Student: The target is a phage ABA sandwich domain-containing protein from Bacillaceae.

Target sequence: MKVKETINSLIAGIDGFSGISYKVHVDFYRNTFTVFEWGNKDNVTPFTPMERKRIGSMEEFKSEIYSLNIWEWERSYRKEEGIILDGMFWSIKLNTKGKIYESEGIECFPREWERFCQAVENLTGIPFR

Starting nanobody, numbered sequentially along the chain: QWQLVESGGGLVQAGGSLRLSCTASGFTLDFSPVGWYRQTAGNEREWVAFIGVFRLTAYADSVKGRFTISRDNAKNTVYLQMNSLKPEDTAVYYCATRQRERGGKISWGQGTPVTVSS

A model of the two together, with the target as the first chain:
Amino acid sequence: MKVKETINSLIAGIDGFSGISYKVHVDFYRNTFTVFEWGNKDNVTPFTPMERKRIGSMEEFKSEIYSLNIWEWERSYRKEEGIILDGMFWSIKLNTKGKIYESEGIECFPREWERFCQAVENLTGIPFR
Amino acid sequence: QWQLVESGGGLVQAGGSLRLSCTASGFTLDFSPVGWYRQTAGNEREWVAFIGVFRLTAYADSVKGRFTISRDNAKNTVYLQMNSLKPEDTAVYYCATRQRERGGKISWGQGTPVTVSS
Repeated sequence: MKVKETINSLIAGIDGFSGISYKVHVDFYRNTFTVFEWGNKDNVTPFTPMERKRIGSMEEFKSEIYSLNIWEWERSYRKEEGIILDGMFWSIKLNTKGKIYESEGIECFPREWERFCQAVENLTGIPFR
Repeated sequence: QWQLVESGGGLVQAGGSLRLSCTASGFTLDFSPVGWYRQTAGNEREWVAFIGVFRLTAYADSVKGRFTISRDNAKNTVYLQMNSLKPEDTAVYYCATRQRERGGKISWGQGTPVTVSS
């Protein structure tokens, strides 16, 4: 079967190496997104969603998301060499018409990871890495 | 006001079970990975188990098959179910996570002691 599933929403998060964490929530039905950002600094409050900030094209983002075949990604990515909390952890939840696809990893990534991060940056203007 | 609190430790005979809890107050564990660690006197803290946001779990070889980590986001709590306990599991157990409300710093609980007698 080659028919792509209709995507409804995507939630993704990362804990960056520099201590900056991001979460993005994309609603493909309403054509909106929100971004959360946390720094590794005392007294920094996570900023609330910015409902109207659009940097790039939602259509181009949606097209790139389809090309990444996220529904084929493994559920978990990790190295055999142990787990540390200050390593880079990421998660993606892709809601489609028929299914929810969840992938996550620590210091281990799908082949398409850099393309995904670039797509988010192109859409949001945020260095999602 | 922000706290990460372990509970559920105590004294148990070898072969027994305990369930540890790690509860956050003042901040959320939702969409955050959480780790369990343990420490014995005179030794460095050793990693025990890890839970991601969804399904990712990992265990140290010494506890694999005996310990199970799980999450209940509605209760803002992560659990460590410890079965078939051995005297070598005696330690103070700590949980840790990135605390977003403090700029994403790693937060540790105060620890809950576990003693397994023969």

Tutor: Every structure we discuss, and every gain, loss or neutral effect, is a computed estimate rather than a measurement.

Student: The first step makes Phe50Ile and Tyr59Phe in the binder's CDR2. Phe50 rests on target Ile83, Leu85, Phe89 and Ile106, while Tyr59 has no lasting contact. What happens?

Tutor: Predicted affinity is lower. The binder shifts, and Ile50 reaches only Leu85 and Phe89. A smaller side chain may cover this hydrophobic patch poorly, though either substitution could be responsible.

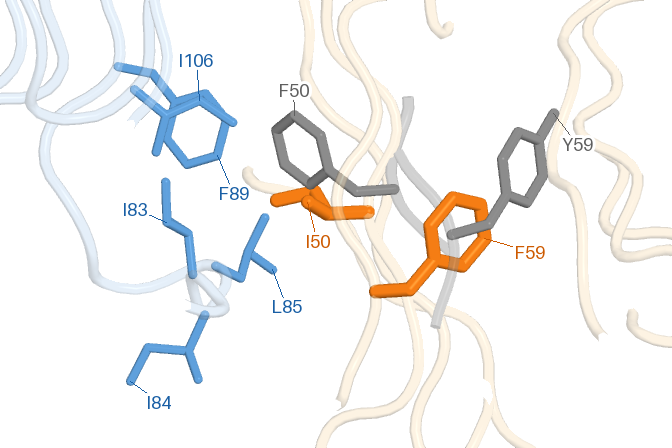
Phe50Ile and Tyr59Phe, with old side chains gray, new ones orange, and target residues, including Ile83, Leu85 and Phe89, blue. These views use one predicted model apiece and draw its polar contacts as dashes; the discussion ignores those that don't recur across predictions.

Student: Binder Gly52 just grazes target Phe89 and Glu104. How does Gly52Lys fare?

Tutor: It is far inferior to the start by the score. No reliable binding arrangement emerges, perhaps because there is little room for a side chain.

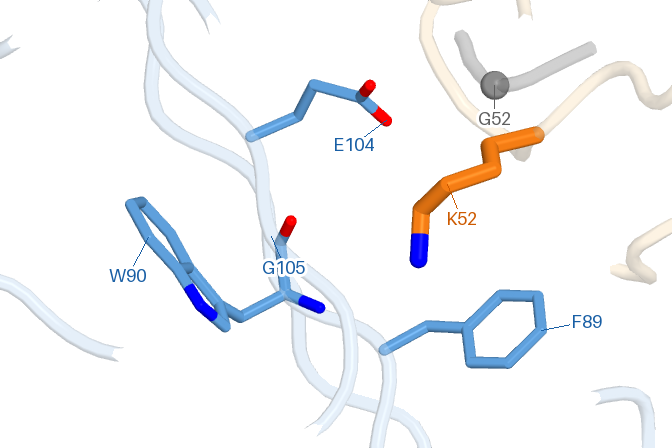
Gly52Lys beside target Phe89, Trp90, Glu104 and Gly105.

Student: In CDR3, Gly104 brushes target Gly39 and Asn40. What about Gly104Glu?

Tutor: It is predicted to be neutral and is not kept. The glutamate finds no steady partner, which may be why it matters little.

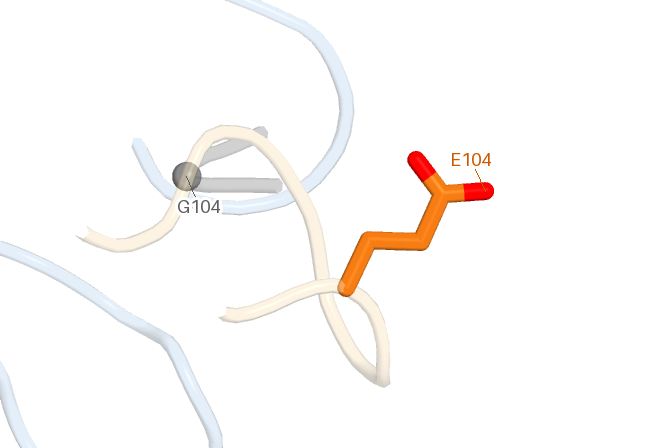
Gly104Glu, with the old binder overlaid on the new pose.

Student: And Gly52Asp, at the glycine next to target Phe89 and Glu104?

Tutor: Predicted affinity is much lower, and the binder cannot be placed reliably. Opposite charges fare alike, which suggests a problem of space or backbone shape.

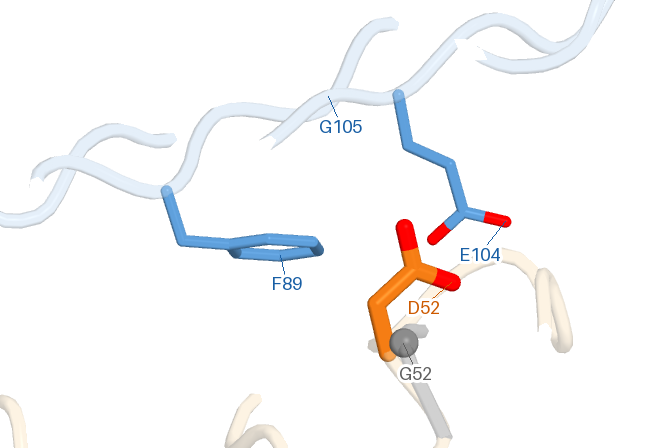
Gly52Asp overlaid on the earlier pose, near target Phe89, Glu104 and Gly105.

Student: Next come Phe54Arg and Arg98Tyr. Binder Phe54 lies across target Ser91, Ile92, Lys93, Glu102 and Glu104, with a backbone hydrogen bond to Glu104. Binder Arg98 forms a salt bridge with target Asp15.

Tutor: The pair is predicted to be strongly deleterious and gives no dependable pose. Losing the ring's packing, the charge pair or both could explain it.

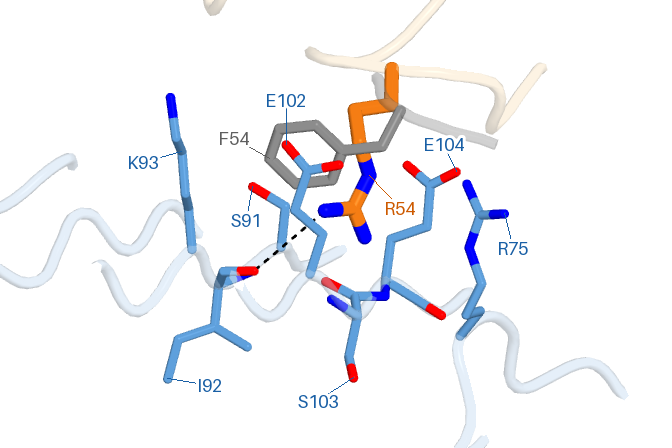
Phe54Arg among target Ser91, Ile92, Lys93, Glu102 and Glu104.

Student: What of Leu56Pro with Ile106Val? Binder Leu56 touches target Ser76, Glu104 and Gly105, its backbone hydrogen-bonding to Glu104. The binder's Ile106 hardly reaches target Leu85.

Tutor: This variant is superior by the score and becomes the best design so far. Pro56 stays against Ser76 and Glu104 without the hydrogen bond, and Val106 meets target Leu85 and Asp86. The pose shifts, adding hydrogen bonds from binder Tyr37 to target Ile83's backbone and between binder Phe54's backbone and target Arg75. This reseating may explain the gain, but neither substitution can be credited alone.

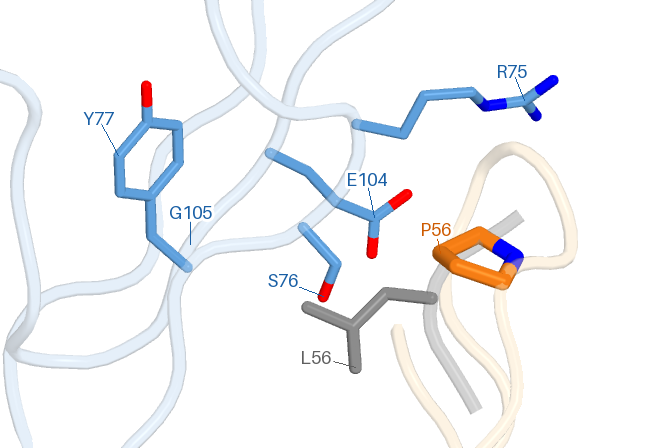
Leu56Pro near target Arg75, Ser76, Glu104 and Gly105.

Student: In that design, binder Gly52 only skims target Glu104. What does Gly52Ser do?

Tutor: Predicted affinity is far lower. Even this small side chain leaves no trustworthy pose, so the loop may need glycine's compactness or its unusual backbone angles.

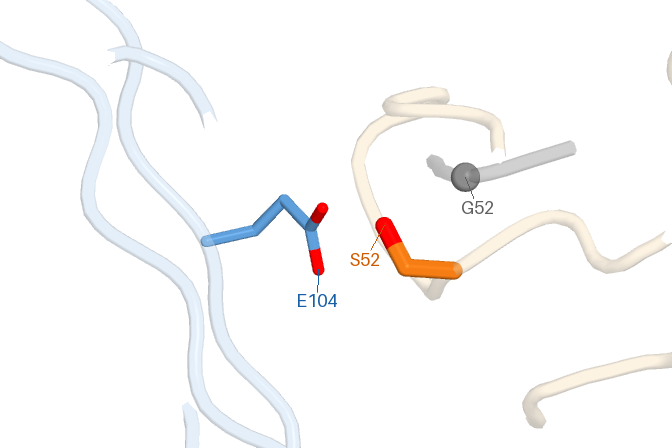
Gly52Ser next to target Glu104.

Student: Binder Lys105 now has no steady target contact. How about Lys105Pro?

Tutor: It is predicted to be deleterious. Pro105 has no partner either, but binder Arg98 loses its packing against target Leu85, while new contacts form elsewhere. Proline may reshape CDR3 unfavorably.

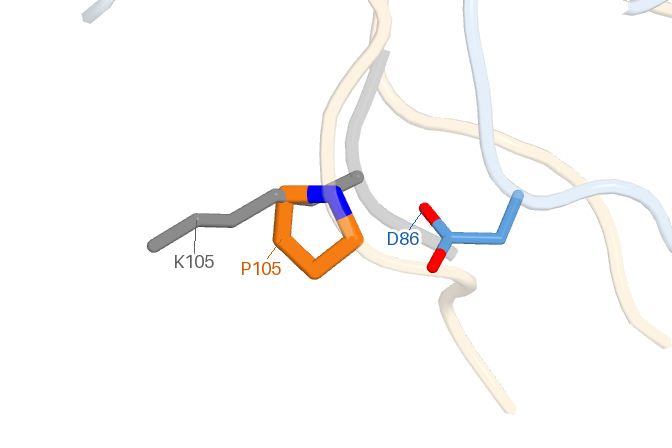
Lys105Pro near target Asp86, with the old binder overlaid on the new pose.

Student: Another step pairs Phe50His with Gly52Ile. Phe50 sits against target Ile83, Leu85 and Ile106, and Gly52 lightly touches target Glu104.

Tutor: By the score, it is far inferior to the best design so far, and no convincing complex forms. The other Gly52 variants suggest that losing glycine could suffice, so histidine's own effect is unknown.

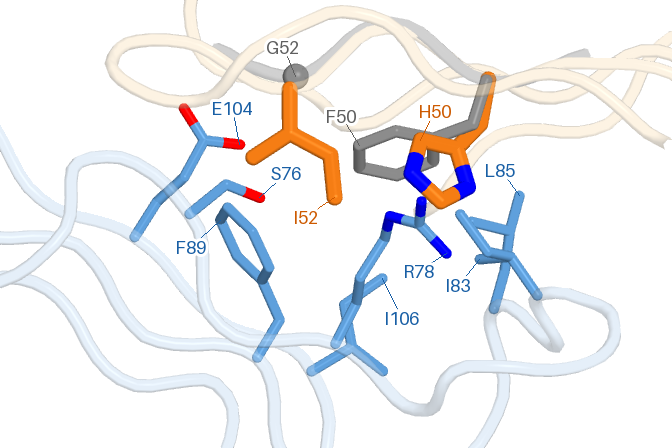
Phe50His and Gly52Ile overlaid on the earlier pose, near target Ile83, Leu85, Glu104 and Ile106.

Student: In CDR1, Phe31 makes only glancing contact with target Lys23 and Phe89. What follows from Phe31Trp?

Tutor: Predicted affinity is about the same, so Phe31 stays. The larger ring lies against target Ile11 and Lys23, but those contacts bring no evident benefit.

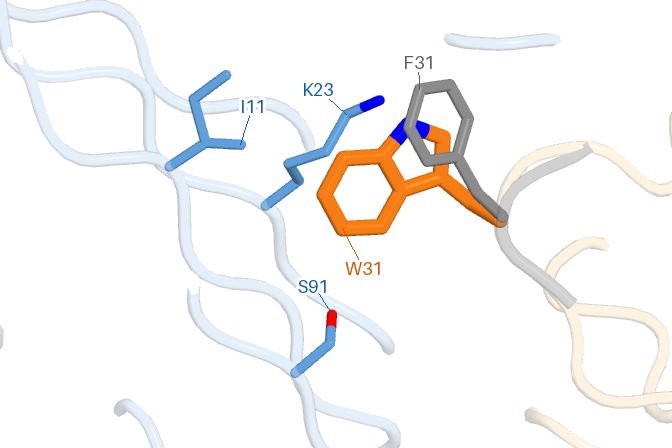
Phe31Trp with target Ile11, Lys23 and Ser91.

Student: And Gly103Thr with Lys105Thr? Gly103 grazes target Gly16, Gly19, Ser21, Gly39 and Asn40, while Lys105 holds on to nothing.

Tutor: Together they are predicted to be strongly deleterious. Thr103 touches target Phe17 and hydrogen-bonds to target Gly16's backbone, while Thr105 stays unengaged. These contacts do not explain the loss.

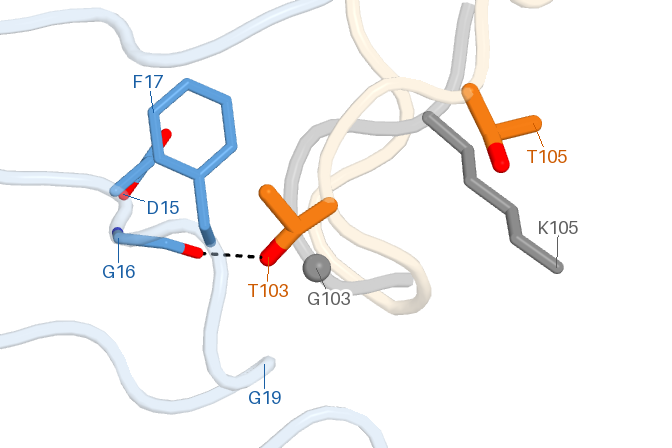
Gly103Thr and Lys105Thr near target Gly16 and Phe17, with the old binder overlaid on the new pose.

Student: Neither Arg102 nor Lys105 of the binder steadily touches the target. What about Arg102Gln with Lys105Pro?

Tutor: Predicted affinity is lower, although Gln102 reaches target Asn40 and binder Arg100 gains a salt bridge to target Asp15. Lys105Pro is also unfavorable alone, so the glutamine need not be at fault.

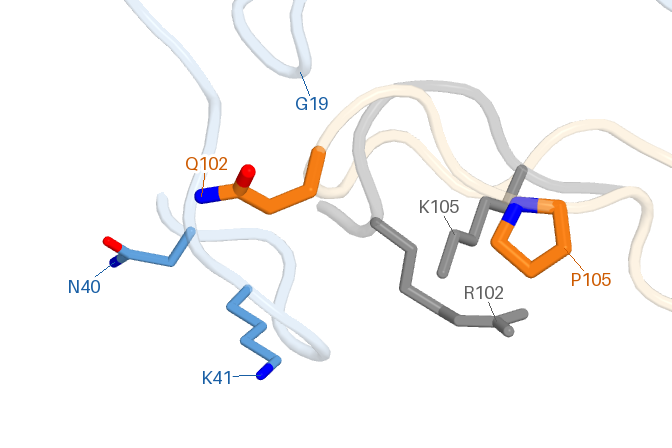
Arg102Gln and Lys105Pro near target Gly19, Asn40 and Lys41, with the old binder overlaid on the new pose.

Student: How do Pro56Ser and Arg102Glu fare? Pro56 leans on target Ser76 and Glu104, and Arg102 has no stable partner.

Tutor: The variant is far inferior by the score. Neither new residue holds a contact, the pose moves, and binder Tyr37 loses its hydrogen bond to target Ile83. Proline may help seat CDR2, though the charge reversal could also matter.

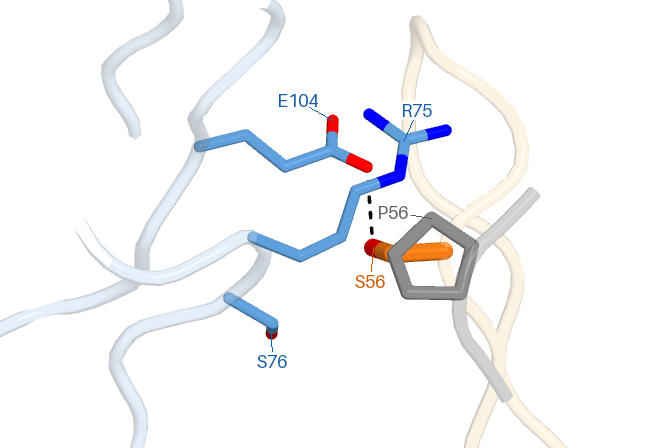
Pro56Ser beside target Arg75, Ser76 and Glu104.

Student: Binder Arg98 now touches target Asp15, Leu85 and Phe89 and hydrogen-bonds to the target backbone at Leu85 and Gly87. What does Arg98Thr do?

Tutor: Predicted affinity is much lower. Thr98 keeps only the Leu85 interactions, and binder Arg100 comes away from target Trp38. Threonine is probably too short to span this site, and it lacks the positive charge.

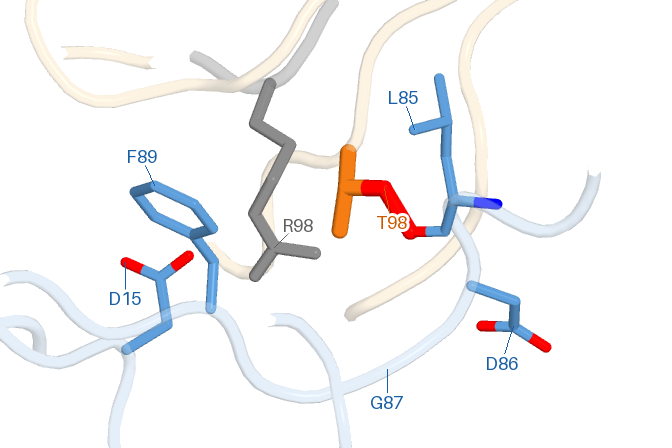
Arg98Thr with target Asp15, Leu85, Gly87 and Phe89.

Student: And Arg98Lys, starting from those same contacts?

Tutor: It is predicted to be strongly beneficial and gives the new best design so far. Lys98 keeps arginine's contacts and hydrogen bonds. Binder Arg100 gains a salt bridge to target Asp15, while binder Phe50 leaves target Ile106. Lysine is still long and positive but slimmer, which may let Arg100 approach Asp15.

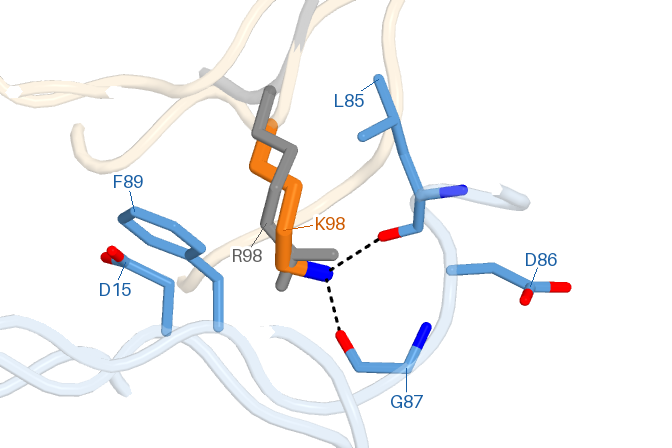
Arg98Lys with target Asp15, Leu85, Gly87 and Phe89.

Student: From there, what about Gly52Trp with Arg100Leu? Gly52 brushes target Glu104, while Arg100 lies against target Trp38 and pairs with Asp15.

Tutor: By the score, this is far inferior. Trp52 contacts a broad target patch including Ser76, Phe89 and Glu104, but binder Pro56 loses Ser76 and Glu104. Leu100 touches target Ser21 and Trp38 and makes a backbone hydrogen bond to Ser21. Binder Lys98 takes over the salt bridge. Crowding in CDR2 and the loss of arginine may both contribute.

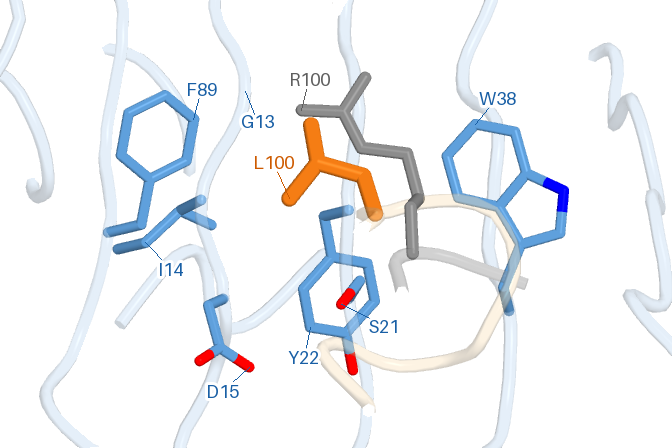
Arg100Leu near target Asp15, Ser21 and Trp38.

Student: What does Arg100Val do alone, at that arginine touching target Asp15 and Trp38?

Tutor: Predicted affinity is lower. Valine retains Trp38 but loses Asp15, suggesting that this position benefits from reach and charge as well as packing.

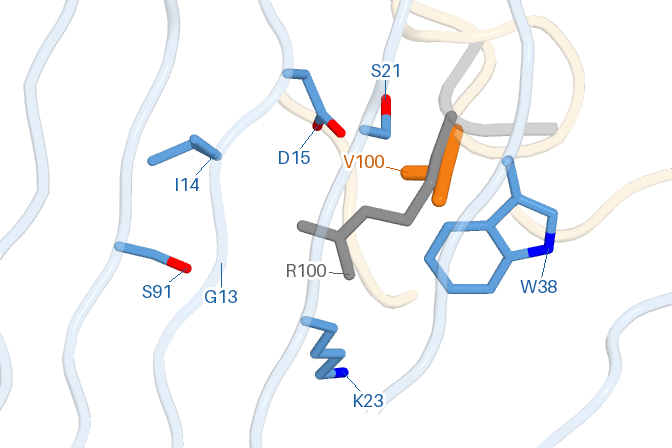
Arg100Val near target Asp15, Ser21 and Trp38.

Student: Which design is best overall?

Tutor: The one carrying Leu56Pro, Arg98Lys and Ile106Val, which is far superior to the start by the score.

Its sequence: QWQLVESGGGLVQAGGSLRLSCTASGFTLDFSPVGWYRQTAGNEREWVAFIGVFRPTAYADSVKGRFTISRDNAKNTVYLQMNSLKPEDTAVYYCATKQRERGGKVSWGQGTPVTVSS

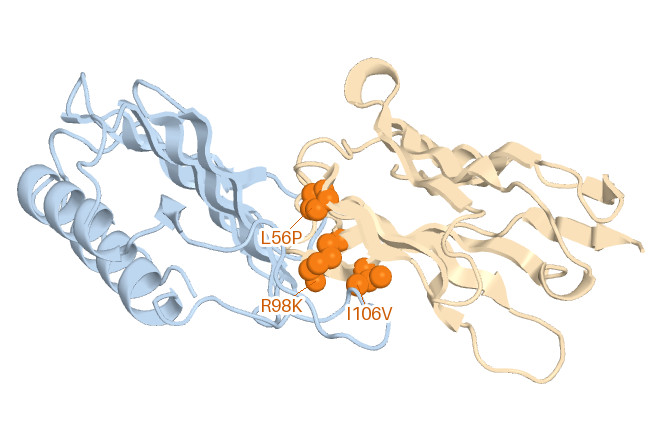
The final complex, with the target pale blue, the binder pale orange, and side chains that differ from the start as orange spheres.

Student: So what does this target want from a binder?

Tutor: The predictions favor long, positive side chains near target Asp15. In CDR3, Lys98 reaches the target backbone at Leu85 and Gly87, while Arg100 pairs with Asp15 and rests on target Trp38.

They also favor hydrophobic cover for target Ile83, Leu85 and Phe89, supplied by binder Pro33, Trp47, Phe50, Val53 and Val106, with Tyr37 adding a hydrogen bond. In CDR2, the preferred design has aromatic Phe54 across the target's strands and Pro56 against target Ser76 and Glu104. Support for these residues comes from modelled contacts or paired substitutions, so it is less direct.

The clearest thing to avoid is replacing binder Gly52, since every variant that does so has far lower predicted affinity. The predictions also disfavor short, uncharged residues at binder positions 98 and 100, and proline at 105. Extra contacts alone, as with binder Trp31, are no assurance of a predicted gain.